Biochemist: An arginine on a loop of the target, a bacterial single-stranded DNA-binding protein, meets both CDR1 and CDR2 of our nanobody. Here are the sequences, each numbered sequentially rather than by an antibody scheme.

Target: MRTVNKVILIGNITRDPAIKTTENGKKVALFTIATNRYYKTAEGEQKSESEFTNCVAWGNLAERCEQFLTKGKLVYAEGRLKTRIIDKED

Starting nanobody: QVQLVESGGGLVQAGGSLRLSCAASGRTSIINAMGWFRQAPGKERESVAAIILVNGNTHYADSVKGRFTISRDNSKNTVYLQMNSLKPEDTAVYYCAASPFVARGEEELYVYWGQGTQVTVSS

Folding the sequences together gives this model.
Amino acid sequence: MRTVNKVILIGNITRDPAIKTTENGKKVALFTIATNRYYKTAEGEQKSESEFTNCVAWGNLAERCEQFLTKGKLVYAEGRLKTRIIDKED
Amino acid sequence: QVQLVESGGGLVQAGGSLRLSCAASGRTSIINAMGWFRQAPGKERESVAAIILVNGNTHYADSVKGRFTISRDNSKNTVYLQMNSLKPEDTAVYYCAASPFVARGEEELYVYWGQGTQVTVSS
């Protein structure tokens, strides 16, 4: 059975990427992409809303992120969603 | 890449106030969020407050809303936690944390941590 999990973002990186090395020695780049949507209010006023998507890049892609990405750059990102579930036992 | 140093903890009577400070140094250009966490003896560490640096939005645990305020110094890489109307239940080690992600109370998103500062609230 085949399924699809694909995300495409064009937006601006909010800060310089953080670069880390895992226990396995792989590079990881950690960063956030801001995307905007535009809409009108009931009164006709134009508004915008920013969405922040946390991103992780691995291996050679992480090395490219380290080399080329800085705060404010416009980026095209293509990847997959990874859902995070937090259980609080309170 | 990032160092965090907390200050301002101590002993205070119930109903009193303290202001915690956290100075970030090193490669601070990677930081998207900063926050405060606390851990009381025998309990799990919990989120207290967070500020998202790109837009200034703040988030608070329900137990501290209306009493604690997180803020930042725009000219420096410092965040503050103003703690008012302190209760004995606020007694804990308070940790400053920083994230390369946009984050609120999600502890697992915070990559850089301070050593903690003790806050003790007496009856």
């Amino acid at each position: 059975m085949r399924t699809v999990n694909k995300v495409i973002l064009i937006g601006n990186i909010t800060r310089d990427p953080a670069i880390k090395t895992t226990e396995n020695g792989k590079k990881v780049a950690l960063f956030t992409i801001a995307t905007n949507r535009y809409y009108k209010t009931a009164e006709g006023e134009q508004k915008s809303e920013s969405e922040f998507t946390n991103c992780v890049a691995w291996g050679n892609l992480a090395e490219r992120c380290e080399q080329f990405l800085t705060k404010g750059k416009l980026v095209y990102a293509e990847g997959r969603l990874k859902t995070r579930i937090i259980d609080k036992e309170d | 890449q990032v160092q965090l140093v907390e200050s301002g903890g101590g002993l205070v009577q119930a109903g009193g106030s303290l202001r915690l400070s956290c100075a970030a140094s090193g490669r601070t250009s990677i930081i998207n969020a900063m926050g405060w966490f606390r851990q009381a003896p025998g309990k799990e560490r919990e989120s207290v407050a967070a500020i998202i640096l790109v837009n200034g939005n703040t988030h608070y645990a329900d137990s501290v809303k209306g009493r604690f305020t997180i803020s930042r110094d725009n000219s420096k890489n410092t965040v503050y936690l103003q703690m008012n109307s302190l209760k004995p239940e606020d007694t804990a080690v308070y940790y400053c944390a920083a994230s390369p992600f946009v984050a609120r109370g999600e502890e697992e998103l915070y990559v850089y941590w301070g050593q903690g500062t003790q806050v003790t609230v007496s009856s």

Structural biologist: That is target Arg15, and nearby strands carry Ala18, Leu30 and Phe52, which CDR3 covers. Every structure and binding effect here is computed, not measured. Each trial is compared with the template, the best design so far.

Biochemist: What comes of isoleucine 30 to valine and asparagine 32 to glycine, both in CDR1?

Structural biologist: Predicted affinity rises, and this becomes the template. Val30 lies against target Asp16, Pro17 and Ala18, as isoleucine did. Gly32 gives up a hydrogen bond to target Thr14 and only grazes Arg15, while CDR3 loses contact with target Val56 and Ile86. These losses don't explain the gain; perhaps smaller residues let the loop settle.

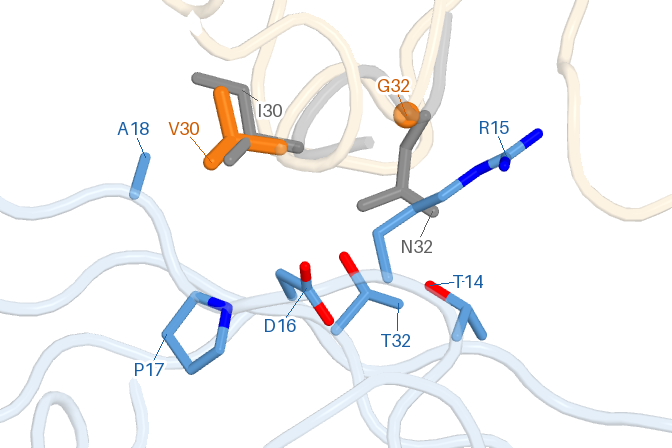
Isoleucine 30 to valine and asparagine 32 to glycine beside target Thr14 to Ala18, with old side chains gray, new ones orange and the target blue. Here and below, any dashes link polar atoms that lie close in one sampled model; a bond that most other predictions lack is treated as absent in the text.

Biochemist: And arginine 27 to isoleucine with isoleucine 31 to glutamine, also in CDR1?

Structural biologist: The calculation strongly disfavors them and finds no reliable pose. Arg27 only brushed the target, while Ile31 hydrogen-bonded to target Arg15 through backbone. Glutamine could in principle keep that bond, so the cause is unclear.

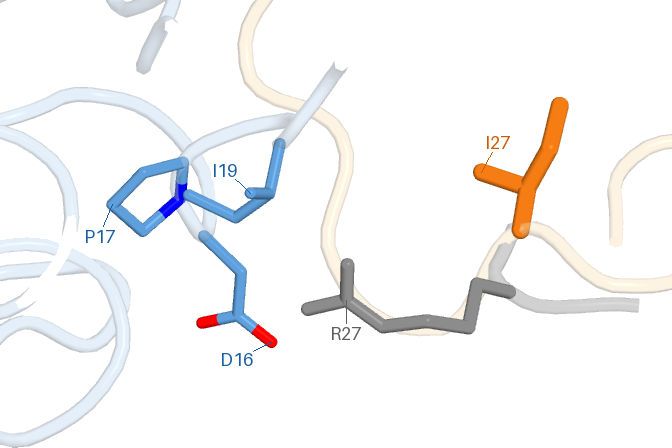
Arginine 27 to isoleucine, overlaid on the template's pose near target Asp16, Pro17 and Ile19.

Biochemist: What about glycine 32 to serine, with phenylalanine 101 to leucine in CDR3?

Structural biologist: Predicted affinity falls. Leu101 keeps the ring's partners, target Leu30, Phe31 and Asn54, and Ser32 makes only glancing contacts. Leucine may cover that strand surface less fully, or serine may crowd CDR1.

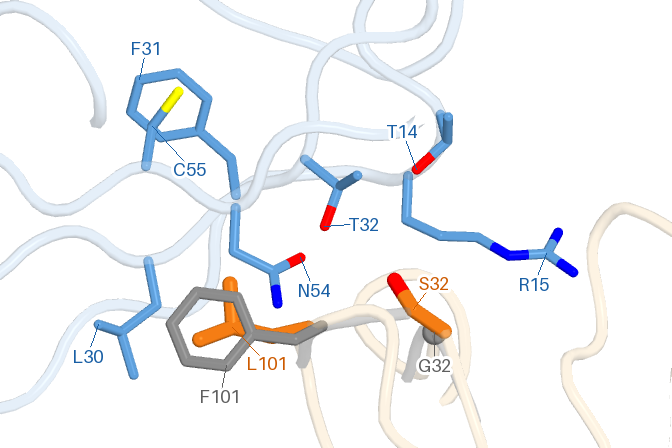
Glycine 32 to serine and phenylalanine 101 to leucine near target Arg15, Leu30, Phe31 and Asn54.

Biochemist: Suppose we take isoleucine 31 to proline and phenylalanine 101 to glutamine?

Structural biologist: By the model, binding is far less likely, and the pose is uncertain. Proline could distort the backbone that bonds to target Arg15, and polar glutamine is probably a poor partner for target Leu30.

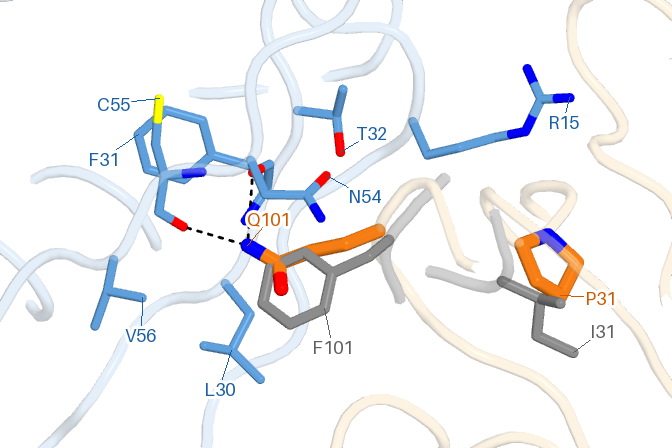
Isoleucine 31 to proline and phenylalanine 101 to glutamine near target Arg15, Leu30 and Phe31.

Biochemist: How about valine 54 to isoleucine in CDR2, and proline 100 to leucine in CDR3?

Structural biologist: They are predicted to be very harmful, leaving no dependable pose. Val54 rested on target Thr14 and Phe52, and Pro100 on target Ala18 and Leu30. Both replacements are hydrophobic but larger, so space may be tight; losing proline could also loosen CDR3.

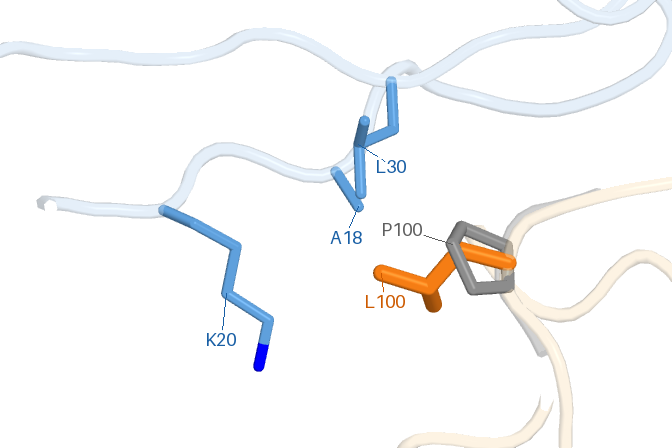
Proline 100 to leucine beside target Ala18, Lys20 and Leu30.

Biochemist: And valine 30 to serine with valine 54 to alanine?

Structural biologist: Predicted affinity falls sharply. Ser30 keeps target Ala18 but loses Asp16 and Pro17, and Ala54 keeps target Thr14 but loses Phe52. The valines apparently supply nonpolar surface that these smaller residues lack.

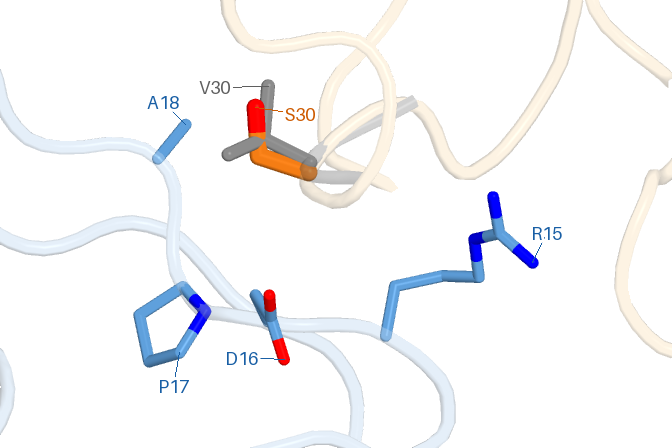
Valine 30 to serine beside target Asp16, Pro17 and Ala18.

Biochemist: What of leucine 53 to tryptophan in CDR2, with leucine 109 to tyrosine in CDR3?

Structural biologist: This pair is heavily disfavored by the calculation, with no credible placement. Leu53 leaned on target Arg15, and Leu109 skimmed target Asn54. Either ring might be too bulky.

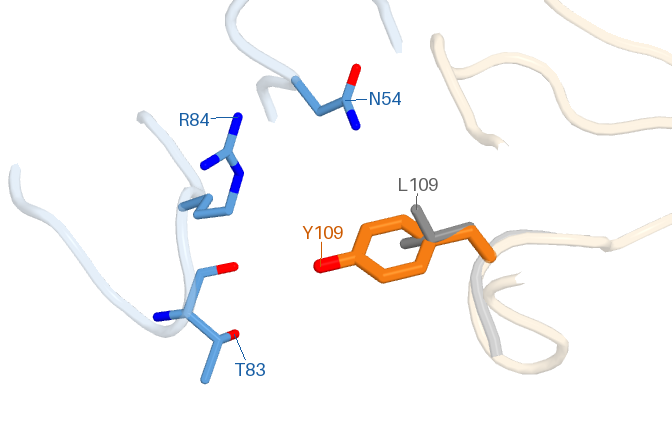
Leucine 109 to tyrosine, overlaid on the template's pose near target Asn54 and Arg84.

Biochemist: Take glycine 32 to threonine, again with leucine 109 to tyrosine.

Structural biologist: Predicted affinity drops steeply, and no clear pose emerges. Branched threonine may crowd the spot beside target Arg15, but Tyr109 appears in both this trial and the previous one and could be responsible.

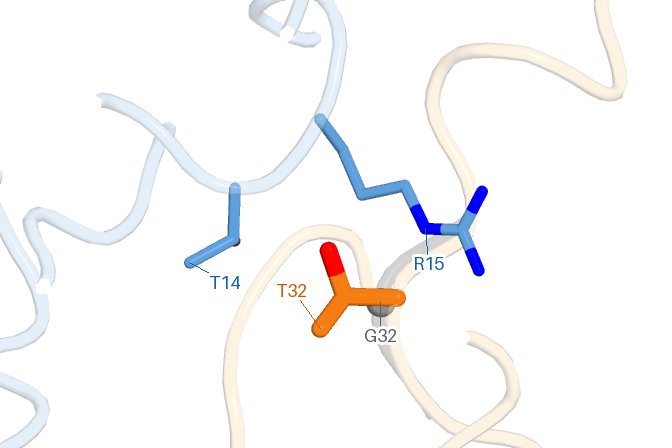
Glycine 32 to threonine, overlaid on the template's pose near target Thr14 and Arg15.

Biochemist: What about glutamate 108 to aspartate and tyrosine 112 to tryptophan, in CDR3?

Structural biologist: The calculation favors them, and both enter the template. Glu108 paired with target Arg84 in the starting design but had no stable contact after the CDR1 mutations; the shorter Asp108 restores that salt bridge. Trp112 packs against target Ala18, which tyrosine hardly reached. Either or both could account for the gain.

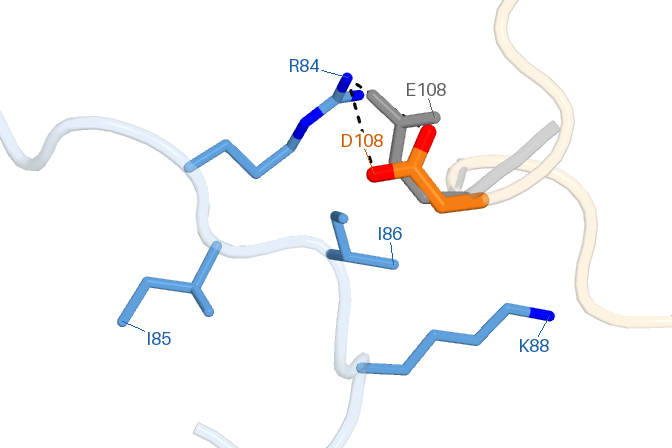
Glutamate 108 to aspartate near target Arg84 and Ile86.

Biochemist: And glycine 32 to aspartate with leucine 109 to alanine?

Structural biologist: Predicted affinity falls a long way. Asp32 gains a hydrogen bond to target Thr14 and a salt bridge with Arg15, but Ala109 scarcely reaches target Arg84, where Leu109 packs in the updated template. That loss, or the cost of stripping water from aspartate, may outweigh the new bonds.

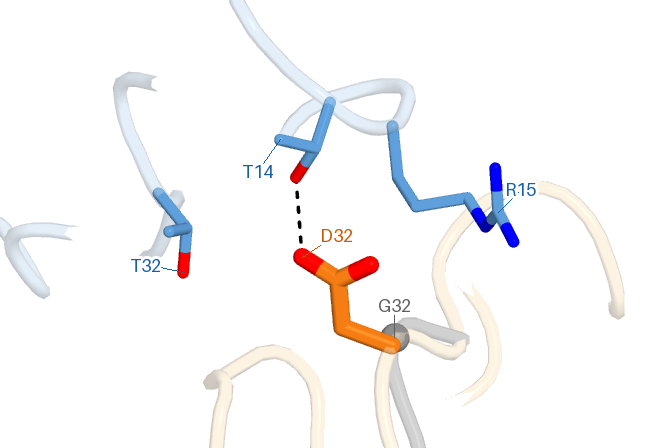
Glycine 32 to aspartate beside target Thr14, Arg15 and Thr32.

Biochemist: How does phenylalanine 101 to isoleucine fare with leucine 109 to alanine?

Structural biologist: The design is much less likely to bind, by the model, and has no settled pose. Both side chains shrink, plausibly weakening CDR3's hold on target Leu30, Phe31 and Arg84.

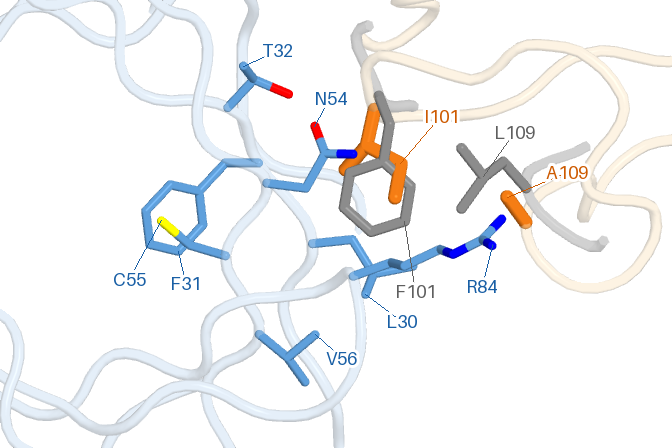
Phenylalanine 101 to isoleucine and leucine 109 to alanine near target Leu30, Phe31 and Arg84.

Biochemist: And glycine 32 to proline with phenylalanine 101 to alanine?

Structural biologist: The predicted harm is large, and the placement is unreliable. Alanine removes the ring that covered target Leu30 and Phe31, while proline restricts a backbone that may need glycine's freedom.

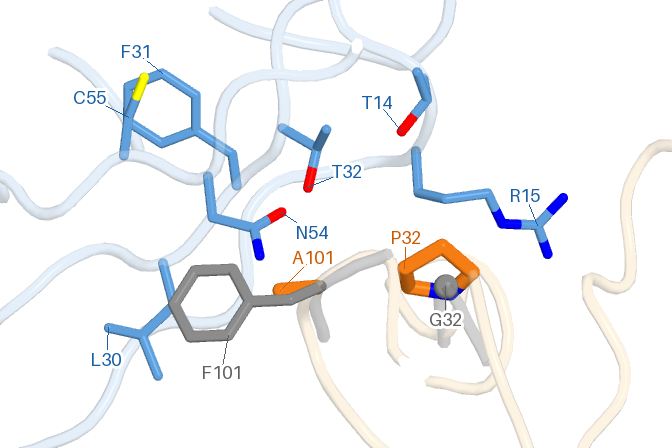
Glycine 32 to proline and phenylalanine 101 to alanine, overlaid on the template's pose near target Arg15, Leu30 and Phe31.

Biochemist: What happens with valine 30 to arginine and valine 54 to methionine?

Structural biologist: Predicted affinity plunges, with no trustworthy pose. Arginine might seem a match for target Asp16, but long, flexible side chains probably fit poorly where compact valines met target Pro17 and Phe52.

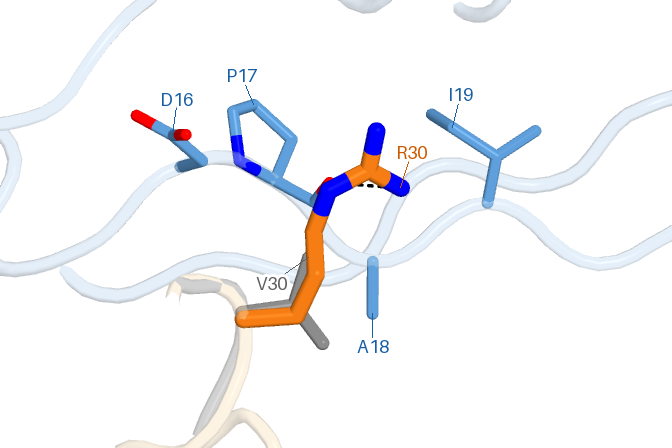
Valine 30 to arginine beside target Asp16, Pro17 and Ala18.

Biochemist: Consider serine 29 to alanine in CDR1, with aspartate 108 to asparagine.

Structural biologist: The calculation disfavors them. Ala29 keeps the backbone pairing with target Asp16 and adds a backbone bond to Arg15, but loses serine's other hydrogen bond to Asp16. Neutral Asn108 forfeits the salt bridge to target Arg84. Its shape is much like aspartate's, which suggests charge matters there, though the hydroxyl is lost too.

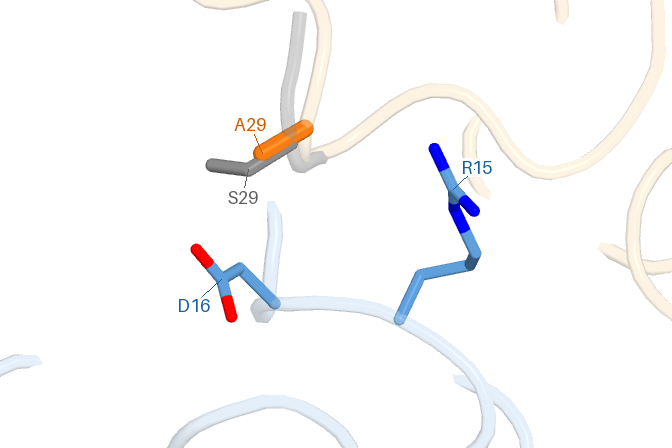
Serine 29 to alanine beside target Arg15 and Asp16.

Biochemist: What about leucine 53 to tryptophan, with valine 102 to asparagine in CDR3?

Structural biologist: They are predicted to be severely harmful. Trp53 finds no lasting contact, where leucine brushed target Arg15. Asn102 hydrogen-bonds to that arginine and still touches target Phe52, but loses valine's packing on target Thr32 and its backbone bonds to target Thr32 and Asn54. Those bonds may anchor the loop.

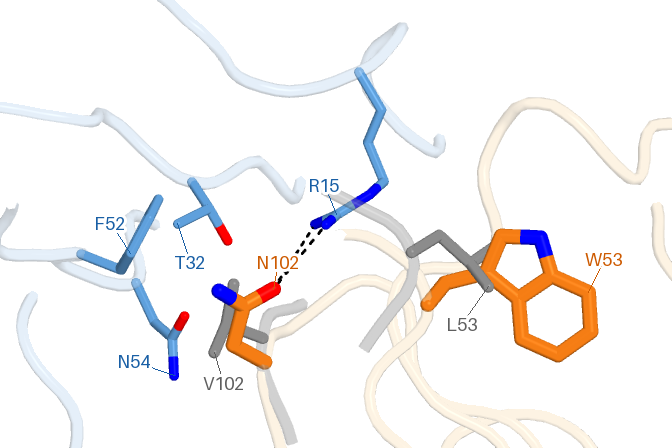
Leucine 53 to tryptophan and valine 102 to asparagine near target Arg15, Thr32, Phe52 and Asn54.

Biochemist: And glycine 32 to aspartate with valine 102 to glutamine?

Structural biologist: Binding becomes far less likely, by the model, and no convincing pose remains. Glutamine, like asparagine, puts a polar group where valine met target Thr32 and Phe52, though Asp32 may contribute too.

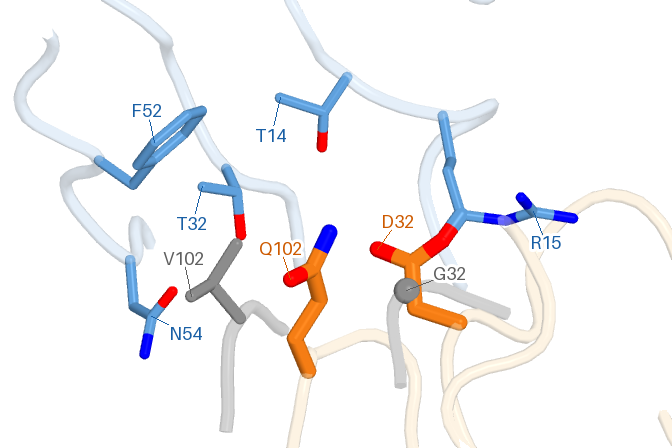
Glycine 32 to aspartate and valine 102 to glutamine near target Arg15, Thr32 and Phe52.

Biochemist: How about isoleucine 31 to glutamine with leucine 109 to aspartate?

Structural biologist: Predicted affinity falls greatly, and the pose is undefined. Aspartate offers target Arg84 another charge but removes leucine's packing surface. Gln31, beside target Arg15, could equally be at fault.

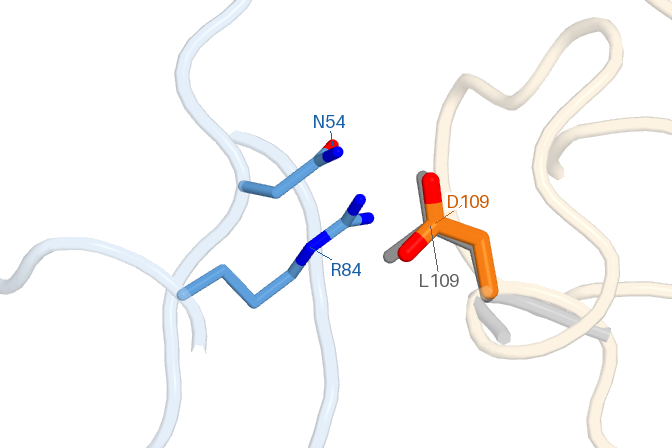
Leucine 109 to aspartate, overlaid on the template's pose near target Asn54 and Arg84.

Biochemist: Which design comes out best overall?

Structural biologist: The template with Val30, Gly32, Asp108 and Trp112. Its predicted affinity is far above the start's, though the modelled interface is only moderately confident.

Final nanobody: QVQLVESGGGLVQAGGSLRLSCAASGRTSVIGAMGWFRQAPGKERESVAAIILVNGNTHYADSVKGRFTISRDNSKNTVYLQMNSLKPEDTAVYYCAASPFVARGEEDLYVWWGQGTQVTVSS

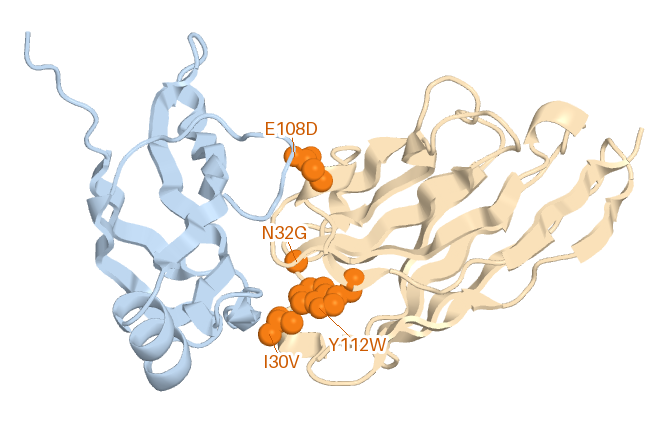
The final complex, with the target pale blue, the nanobody pale orange and side chains that differ from the start as orange spheres.

Biochemist: So what does this target want from a binder?

Structural biologist: Since the mutations come in pairs, individual preferences are inferences. Along the target's Arg15 loop, the predictions favor Ser29 bonding to Asp16, compact Val30 against Pro17, Ile31 with its backbone bond to Arg15, and glycine at binder position 32.

On the strands, they favor close nonpolar fits: binder Val54 and Val102 against target Phe52, Pro100 and Trp112 against target Ala18, and aromatic Phe101 over target Leu30 and Phe31. Val102 should keep its backbone bonds to target Thr32 and Asn54. At target Arg84, they favor a short acid, Asp108, with Leu109 packing alongside.

They argue against resizing the binder's valines at 30 and 54, putting polar side chains at 101 or 102, introducing proline at 31 or 32, placing large rings at 53 or 109, and giving up existing packing for a new polar bond.